# Nanobody mutations against a TerB family protein

The target is a tellurite resistance TerB family protein from Paracoccus yeei, possibly a single domain of it.

Target sequence: CPEPAARQFPPHSRHDPDFLEAVCASAALVAGADGEIEDSEVDAAVKAVKANKALAQGFDQQTIDRTINTMLDRAGGGGVGRSGLRKEIMEVSKDPELAEAVILTALDVAEADGEIEPAEQKLLESLAKDMGVDLARLAA

Starting nanobody, numbered sequentially rather than by an antibody scheme: QVQLVESGGGLVRTGGSLRLSCAASGSIGRRSVTKWYRQAPGLQREWIATINHRGYTKYASSVEGRFTGSRENEETVYLYLNNLEPEDTAVYYCEVLNFILKESYWGQGTQVTVSS

In silico complex, binder last:
């Protein structure tokens, strides 16, 4: 059956595919922050996204797994891929609650194998600024 | 002013065990990372373990398999020292870092002495 016509859903809810894509895109960007994506960074990004409670409430694990792996492939595809990922992230920037959730997941990925690396920190600061998220408040 | 206090050091015989703690006297923020170092007399300070806010741990090869770090809560981290050898004799320090707030704190150190 075709999709039902004209039902208004709240944009950018936790069940919105845009939120899933933004979270996965941010995780993939962090994993590739220094230009190369190591196997350990892939594992960290996938694990962090699949463990995300907000995503699990809205999407099954197979969908989450497929989405993060697609975004990791894009992150490995150079500047065009990474620019497209930033556009995905910005789709939810006007909803402060979702923007904060995206940034918190990106932080979790950056921290998954220890401390935040300089390239990851620079990327996180840039993403947070673009999305209007105050990183210092989240770390206080 | 936040203070870090290491404790749990002491004198033990070869093969013995100790539990070190690193405790903050106040808020160190969220998402901090704790690192353990040691410094033997006449040697450079050596990184030995990292424990992040989620409990992820990483160890120097010199201690891997014998030392275990764990996080109790946001302010307290433990380092379990097992199968101690005389070469482990050192002052053990913790450092707490918050990369987002750009803050770091050091403890005063705790002496570990391993006798043969």
């Amino acid at each position: 059956c075709p999709e039902p016509a004209a039902r208004q859903f709240p944009p950018h809810s936790r069940h919105d595919p845009d939120f899933l894509e933004a979270v996965c895109a941010s995780a993939a960007l962090v994993a590739g922050a220094d230009g190369e994506i190591e196997d350990s960074e892939v594992d960290a990004a996938v694990k962090a996204v699949k463990a995300n409670k907000a995503l699990a409430q809205g999407f099954d694990q197979q969908t989450i797994d497929r989405t993060i792996n697609t975004m990791l492939d894009r992150a490995g595809g150079g500047g065009v891929g990474r620019s497209g990922l930033r556009k995905e992230i910005m789709e939810v920037s006007k909803d402060p609650e979702l923007a904060e959730a995206v940034i918190l997941t990106a932080l979790d990925v950056a921290e998954a194998d220890g401390e935040i690396e300089p390239a990851e920190q620079k990327l996180l600061e840039s993403l947070a600024k673009d999305m209007g998220v105050d990183l210092a408040r989240l770390a206080a | 002013q936040v203070q870090l206090v290491e404790s749990g050091g002491g004198l033990v015989r070869t093969g013995g065990s100790l539990r070190l703690s690193c405790a903050a006297s106040g808020s160190i923020g969220r998402r901090s990372v704790t690192k353990w170092y040691r410094q033997a007399p006449g040697l450079q300070r050596e990184w030995i373990a990292t424990i992040n806010h989620r409990g992820y741990t990483k160890y120097a090869s010199s201690v891997e398999g014998r030392f275990t770090g764990s996080r109790e809560n946001e302010e307290t981290v433990y380092l379990y020292l097992n199968n101690l050898e005389p070469e482990d004799t050192a002052v053990y320090y913790c450092e707490v870092l918050n990369f987002i707030l750009k803050e770091s704190y050091w403890g005063q150190g705790t002496q570990v002495t391993v006798s043969s």

Every structure and binding effect described here is computed, and none has been measured.

## Round 1: V to T at position 33

The nanobody's V33, in CDR1, packs against E115 in a target loop. Replacing it with T leaves predicted binding about the same, and the mutation is not kept. T33 only grazes target G114, while binder N98 gains a hydrogen bond to the backbone of target A139. The similar size of V and T may explain the tolerance.

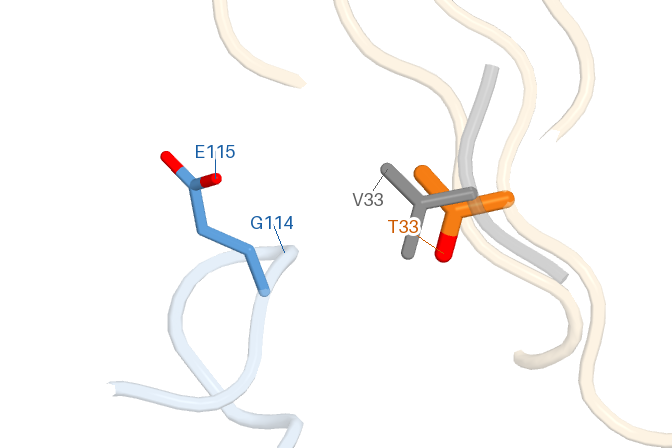
V to T at position 33 is shown near target G114 and E115, with the old side chain gray, the new one orange and target residues blue. Each close-up shows one of several predicted models, with close polar atoms joined by dashes; the text follows the consensus of the predictions, so the two can differ.

## Round 2: R to P at position 31, F to R at position 99

In CDR1, R31 forms salt bridges with target D108 and E111 and packs against L107 and E111. In CDR3, F99 rests on target E115 and hydrogen-bonds through its backbone to Q121. With both replaced, computed binding goes down sharply. No reliable pose emerges. Losing the salt bridges is a plausible cause, but the two effects cannot be separated.

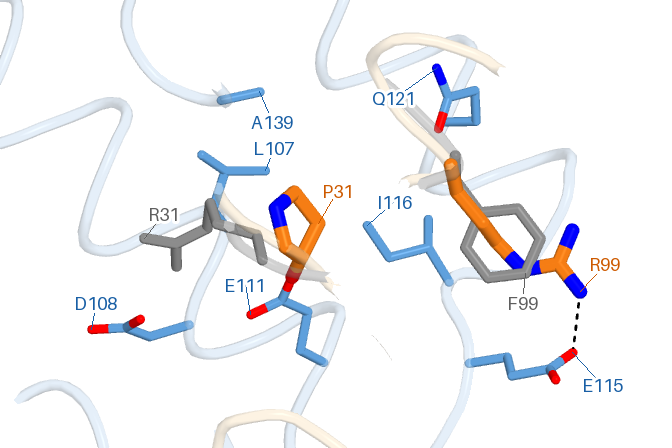
R to P at position 31 and F to R at position 99 appear with target D108, E111, E115 and Q121.

## Round 3: I to V at position 100

I100 in CDR3 sits against a hydrophobic patch formed by target L107, L135 and A139. Shortening it to V is predicted to impair binding. The model cannot place this variant with confidence. V is one carbon smaller and probably fills the patch less well.

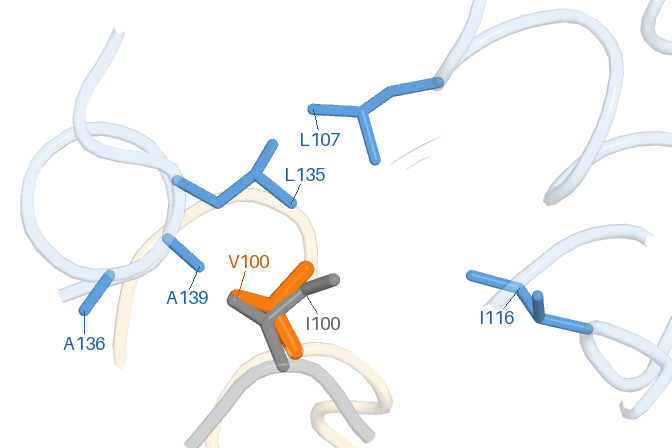
I to V at position 100 is shown beside target L107, L135 and A139.

## Round 4: R to D at position 30, H to R at position 53

R30 in CDR1 packs against target A139 and A140 and hydrogen-bonds to their backbone, while H53 in CDR2 hydrogen-bonds to target E111. Predicted affinity falls for the pair, and the binding geometry is uncertain. A negative charge may suit the end of the target's helix poorly, although the longer side chain at position 53 could also be responsible.

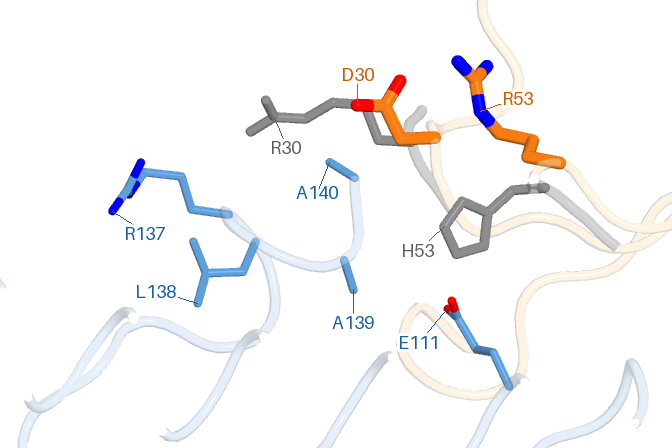
R to D at position 30 and H to R at position 53 are drawn with target E111, A139 and A140.

## Round 5: N to H at position 52

N52 in CDR2 hydrogen-bonds to the backbone of target E111 and G114 and packs on G114. With H here, predicted binding is weaker. H52 bonds to and packs against E111 but loses G114. Binder Y56 trades target D113 and G114 for K47, F99 picks up G114, and R30 stops packing on A139. The ring appears too bulky to follow the target's backbone as N does.

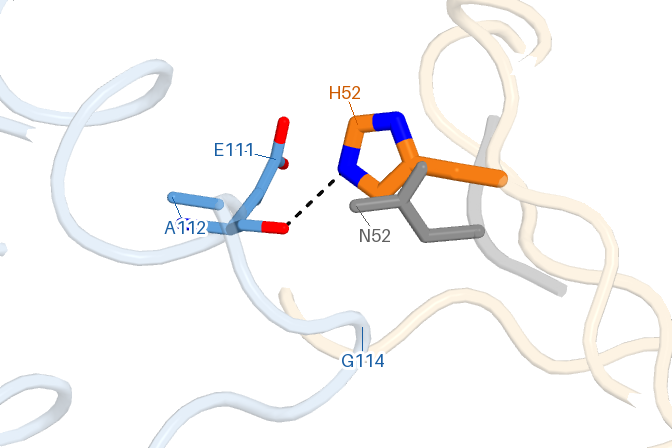
N to H at position 52 is shown with target E111, A112 and G114.

## Round 6: G to E at position 29, F to P at position 99

G29 in CDR1 brushes target A139 and A140, and F99 contacts target E115 and Q121. Together these mutations are predicted to impair binding severely. No dependable complex is modelled. Either could distort its loop, since one removes a flexible glycine and the other introduces a rigid proline.

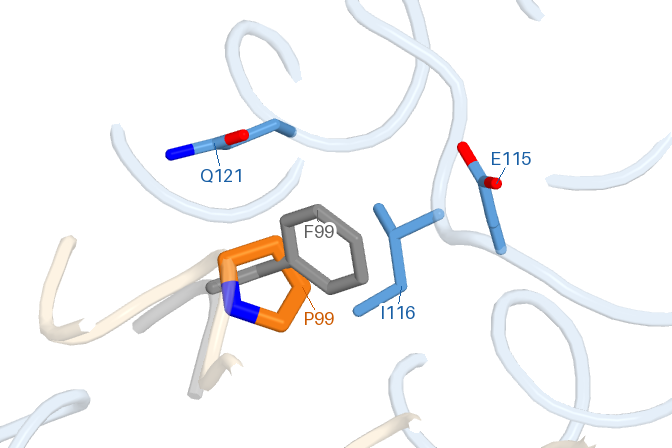
F to P at position 99 is shown near target E115, I116 and Q121.

## Round 7: R to I at position 30, R to H at position 31

R30 holds the backbone of target A139 and A140, and R31 pairs with target D108 and E111. Predicted affinity falls steeply when both change, leaving no trustworthy pose. I is nonpolar and H is short and mostly neutral, so CDR1 probably loses much of its attraction to this acidic surface. The share of each mutation is unknown.

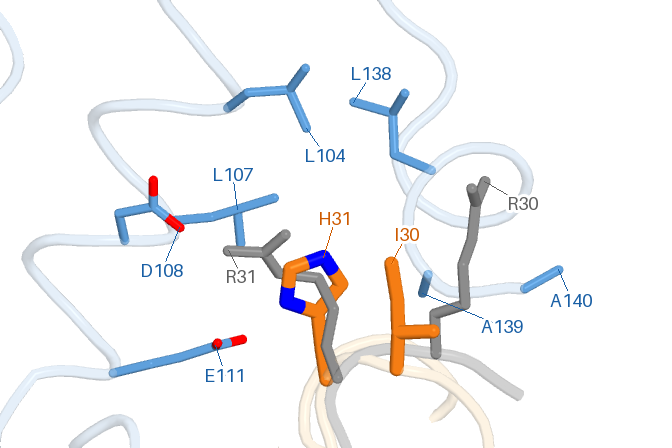
R to I at position 30 and R to H at position 31 appear with target D108, E111, A139 and A140.

## Round 8: F to L at position 99

F99 lies against target E115, with a backbone hydrogen bond to Q121. Changing it to L is predicted to improve binding, and this variant becomes the parent sequence.

L99 gives up that bond but packs along target G114, E115 and I116, suggesting that a smaller aliphatic side chain fits the loop better than a flat ring. CDR2 also shifts: N52 bonds to the backbone of target A112, H53 switches from E111 to D108, and Y56 moves from D113 to K47. Binder R30 loses its packing on A139.

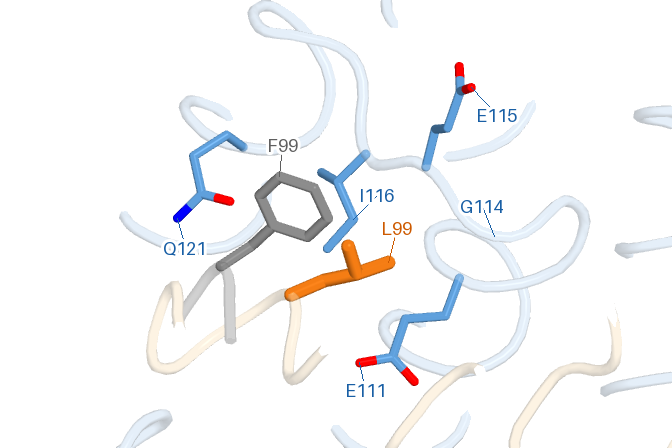
F to L at position 99 is drawn with target G114, E115, I116 and Q121.

## Round 9: N to Y at position 52, N to H at position 98

In the parent sequence, N52 hydrogen-bonds to the backbone of target A112, and N98 in CDR3 to that of target A139. Predicted binding is much weaker with both replaced, and no pose is convincing. Crowding at position 52 would agree with round 5, but the mutation at position 98 may contribute too.

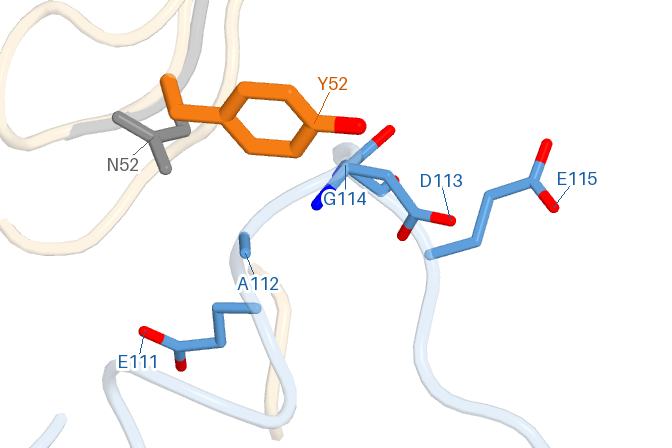
N to Y at position 52, laid onto the earlier design's pose, is shown with target E111, A112, D113, G114 and E115.

## Round 10: R to P at position 31, V to K at position 33

R31 bridges to target D108 and E111, while V33 now packs on target G114. Computed binding goes down by a wide margin, and the nanobody has no well-defined placement. As in round 2, proline removes the charge at position 31. The long K33 may also fit badly against the target loop.

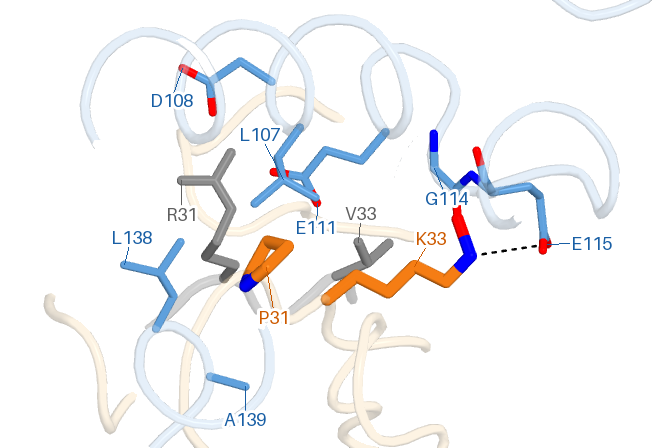
R to P at position 31 and V to K at position 33 are shown with target D108, E111, G114 and E115.

## Round 11: Y to R at position 56

Y56 in CDR2 packs against K47 on a target helix. With R in its place, predicted affinity is essentially unchanged, so the parent sequence stays. R56 forms a salt bridge with target D43 but sits near the positive K47, and these effects may cancel. Binder I100 gains contact with target I116, while R30 loses its backbone-to-backbone bond with A139.

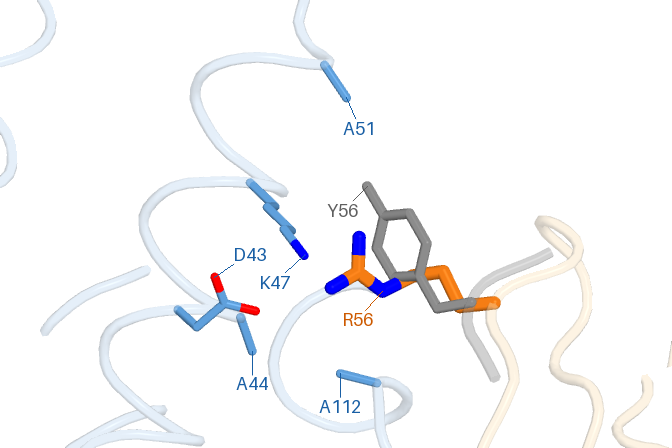
Y to R at position 56 appears with target D43, A44 and K47.

## Round 12: R to Q at position 31

R31 lies against target L107 and E111, forming salt bridges with D108 and E111. Changing it alone to Q makes predicted binding far weaker, with no credible pose. Q is polar but shorter and neutral, which suggests that the position needs arginine's charge and reach. Losing R31 could therefore be enough to explain rounds 2, 7 and 10.

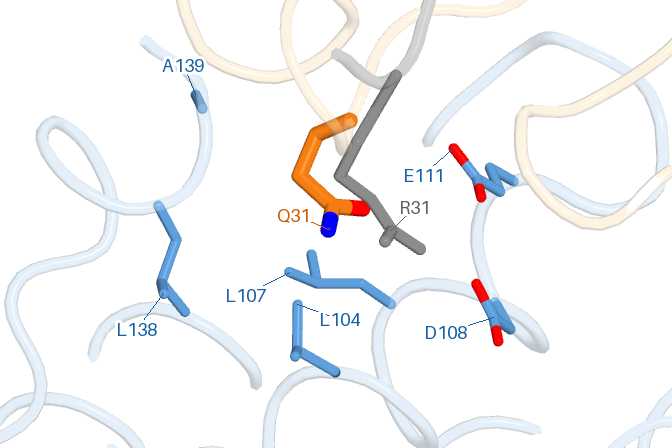
R to Q at position 31 is shown facing target L107, D108 and E111.

## Round 13: T to S at position 50

T50 in CDR2 makes only glancing contact with target D113 and G114. Computed binding goes down with S. The new residue has no persistent target contact. Binder L99 and L101 gain packing on target E111 and A140, respectively, and R30 loses its backbone-to-backbone bond with A139. That bond also disappears in round 11 without a net cost, so the contacts do not clearly explain the result.

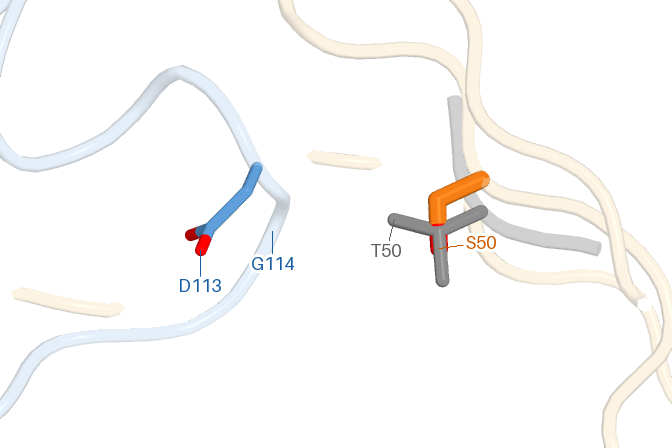
T to S at position 50 is drawn near target D113 and G114.

## Round 14: H to P at position 53

H53 hydrogen-bonds to target D108 in the parent sequence. Predicted affinity rises with P, and the mutation is carried forward alongside L99. P53 packs on target E111, and binder N52 adds packing on A112. The lost hydrogen bond is apparently dispensable, and proline may hold CDR2 in a shape that suits the target helix.

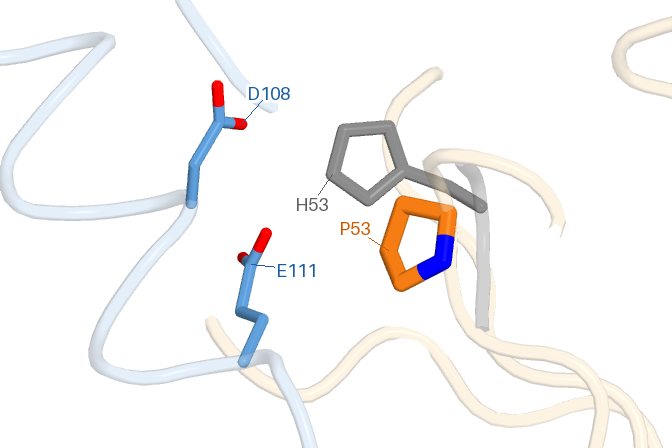
H to P at position 53 is shown with target D108 and E111.

## Round 15: G to Y at position 29, L to A at position 101

G29 lightly touches target A139 and A140, and L101 in CDR3 packs on target A136 and A139. The pair is predicted to impair binding greatly. Neither new residue keeps a stable target contact. Binder R31 trades packing on target E111 for A139, R30 loses its backbone-to-backbone bond with A139, and L99 gains packing on E111 and G114. Lost hydrophobic contact, a reshaped CDR1 or both could be responsible.

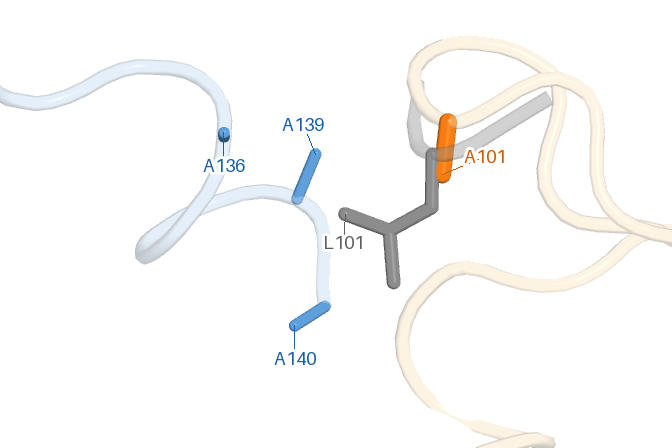
L to A at position 101 appears beside target A136, A139 and A140.

## Round 16: N to M at position 98, I to M at position 100

N98 hydrogen-bonds to the backbone of target A139, and I100 covers target L107, L135 and A139. With M at both positions, computed binding goes down markedly.

M98 makes no lasting contact, whereas M100 keeps the patch and extends to target I116, Q121 and L124. Binder R30 and R31 shift toward target A140, L101 loses A139, and Y56 loses K47. The wider reach of M100 apparently does not offset the lost hydrogen bond and rearrangement, though neither mutation is tested alone.

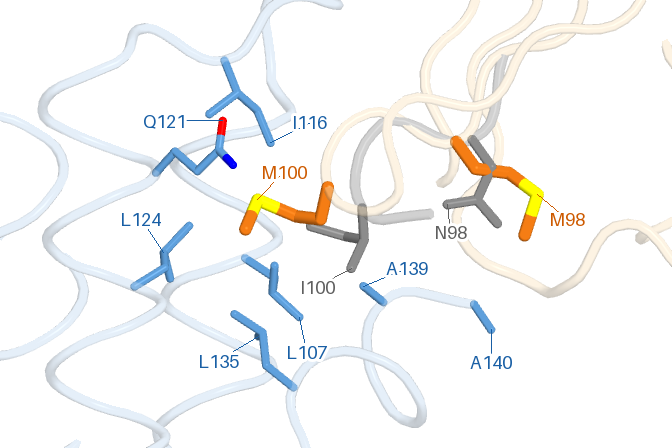
N to M at position 98 and I to M at position 100 are drawn with target L107, I116, L124, L135 and A139.

## Round 17: S to L at position 32, Y to R at position 56

S32 in CDR1 has no consistent target contact, and Y56 rests on target K47. Predicted binding is stronger with the two mutations, and both enter the parent sequence.

L32 also stays clear of the target. R56 again pairs with target D43 near K47 and now packs on A112, while binder L99 gains packing on G114. R56 alone is neutral in round 11, before P53 is present. The gain could thus reflect an indirect effect of L32, a better setting for R56, or both.

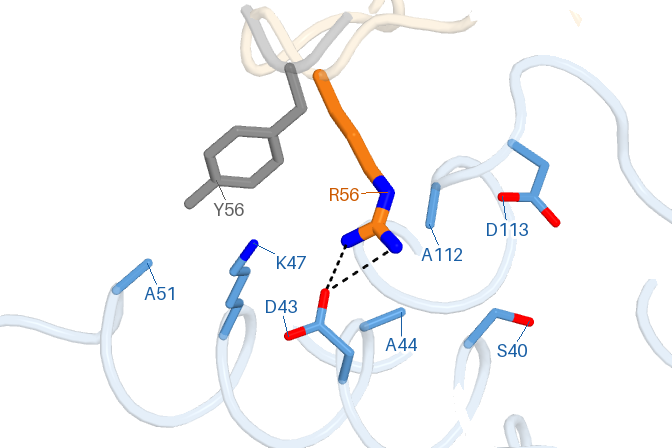
Y to R at position 56 is shown with target D43, K47 and A112.

## Round 18: V to T at position 33, L to I at position 97

V33 packs on target G114, while L97 in CDR3 makes no regular target contact. Computed binding holds roughly level, and neither mutation is retained. T33 keeps the G114 contact and I97 remains off the interface. Binder K35 gains a hydrogen bond to the backbone of target G114, and L99 adds packing on E111. These conservative changes appear to be tolerated without net benefit.

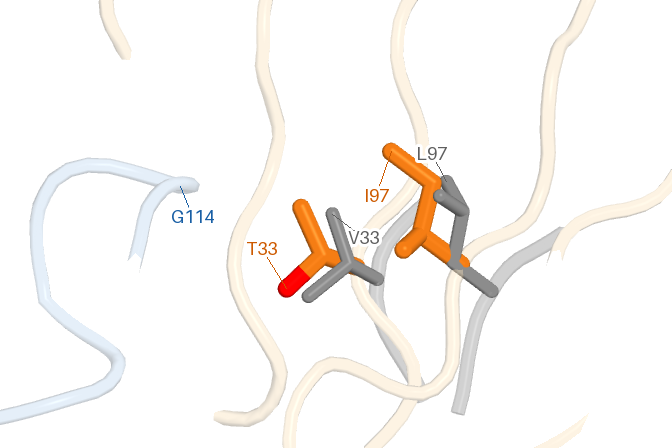
V to T at position 33 and L to I at position 97 appear with target G114.

## The final design

The best design comes from round 17 and carries S to L at position 32, H to P at position 53, Y to R at position 56 and F to L at position 99. Its predicted binding is much stronger than that of the starting nanobody, and its interface is modelled with confidence.

Final sequence: QVQLVESGGGLVRTGGSLRLSCAASGSIGRRLVTKWYRQAPGLQREWIATINPRGRTKYASSVEGRFTGSRENEETVYLYLNNLEPEDTAVYYCEVLNLILKESYWGQGTQVTVSS

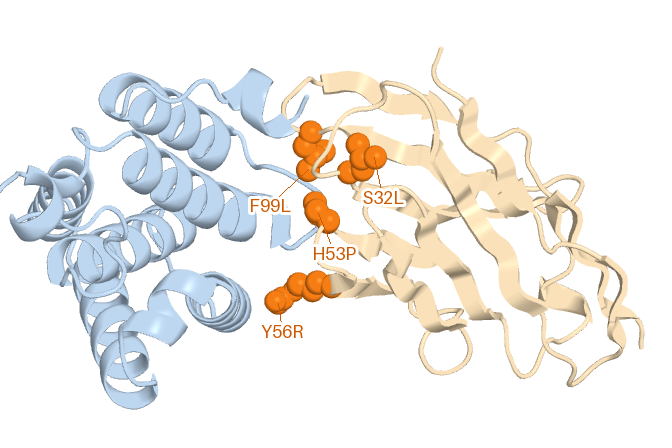
The whole final complex is shown with the target pale blue, the binder pale orange and the side chains that differ from the start as orange spheres.

## What the predictions favor against this target

The predictions favor positive side chains facing the target's acidic residues. Binder R31, paired with target D108 and E111, has the clearest support, since every variant lacking it has far weaker predicted binding. Binder R54 and K35 add salt bridges to target D108 and E115, though neither is varied. R56 reaches target D43, but its benefit depends on context or on the accompanying L32.

Hydrophobic contact comes from CDR3. The models favor L over F at binder position 99, along target G114 to I116, and I over V at position 100, on target L107, L135 and A139. Binder L101 covers the adjoining A136 and A139.

Exposed target backbone is met by binder N52 at A112, K58 at D113, N98 at A139 and R30 from R137 to A140. Position 52 appears to need a compact polar residue, position 53 favors P over H against target E111, and position 33 accepts V or T.

The predictions argue against removing the charge at binder position 31, placing a ring at 52, or shortening the side chains at 50 and 100. Replacing G29, R30, N98 or L101 also looks risky, although that evidence comes only from paired mutations.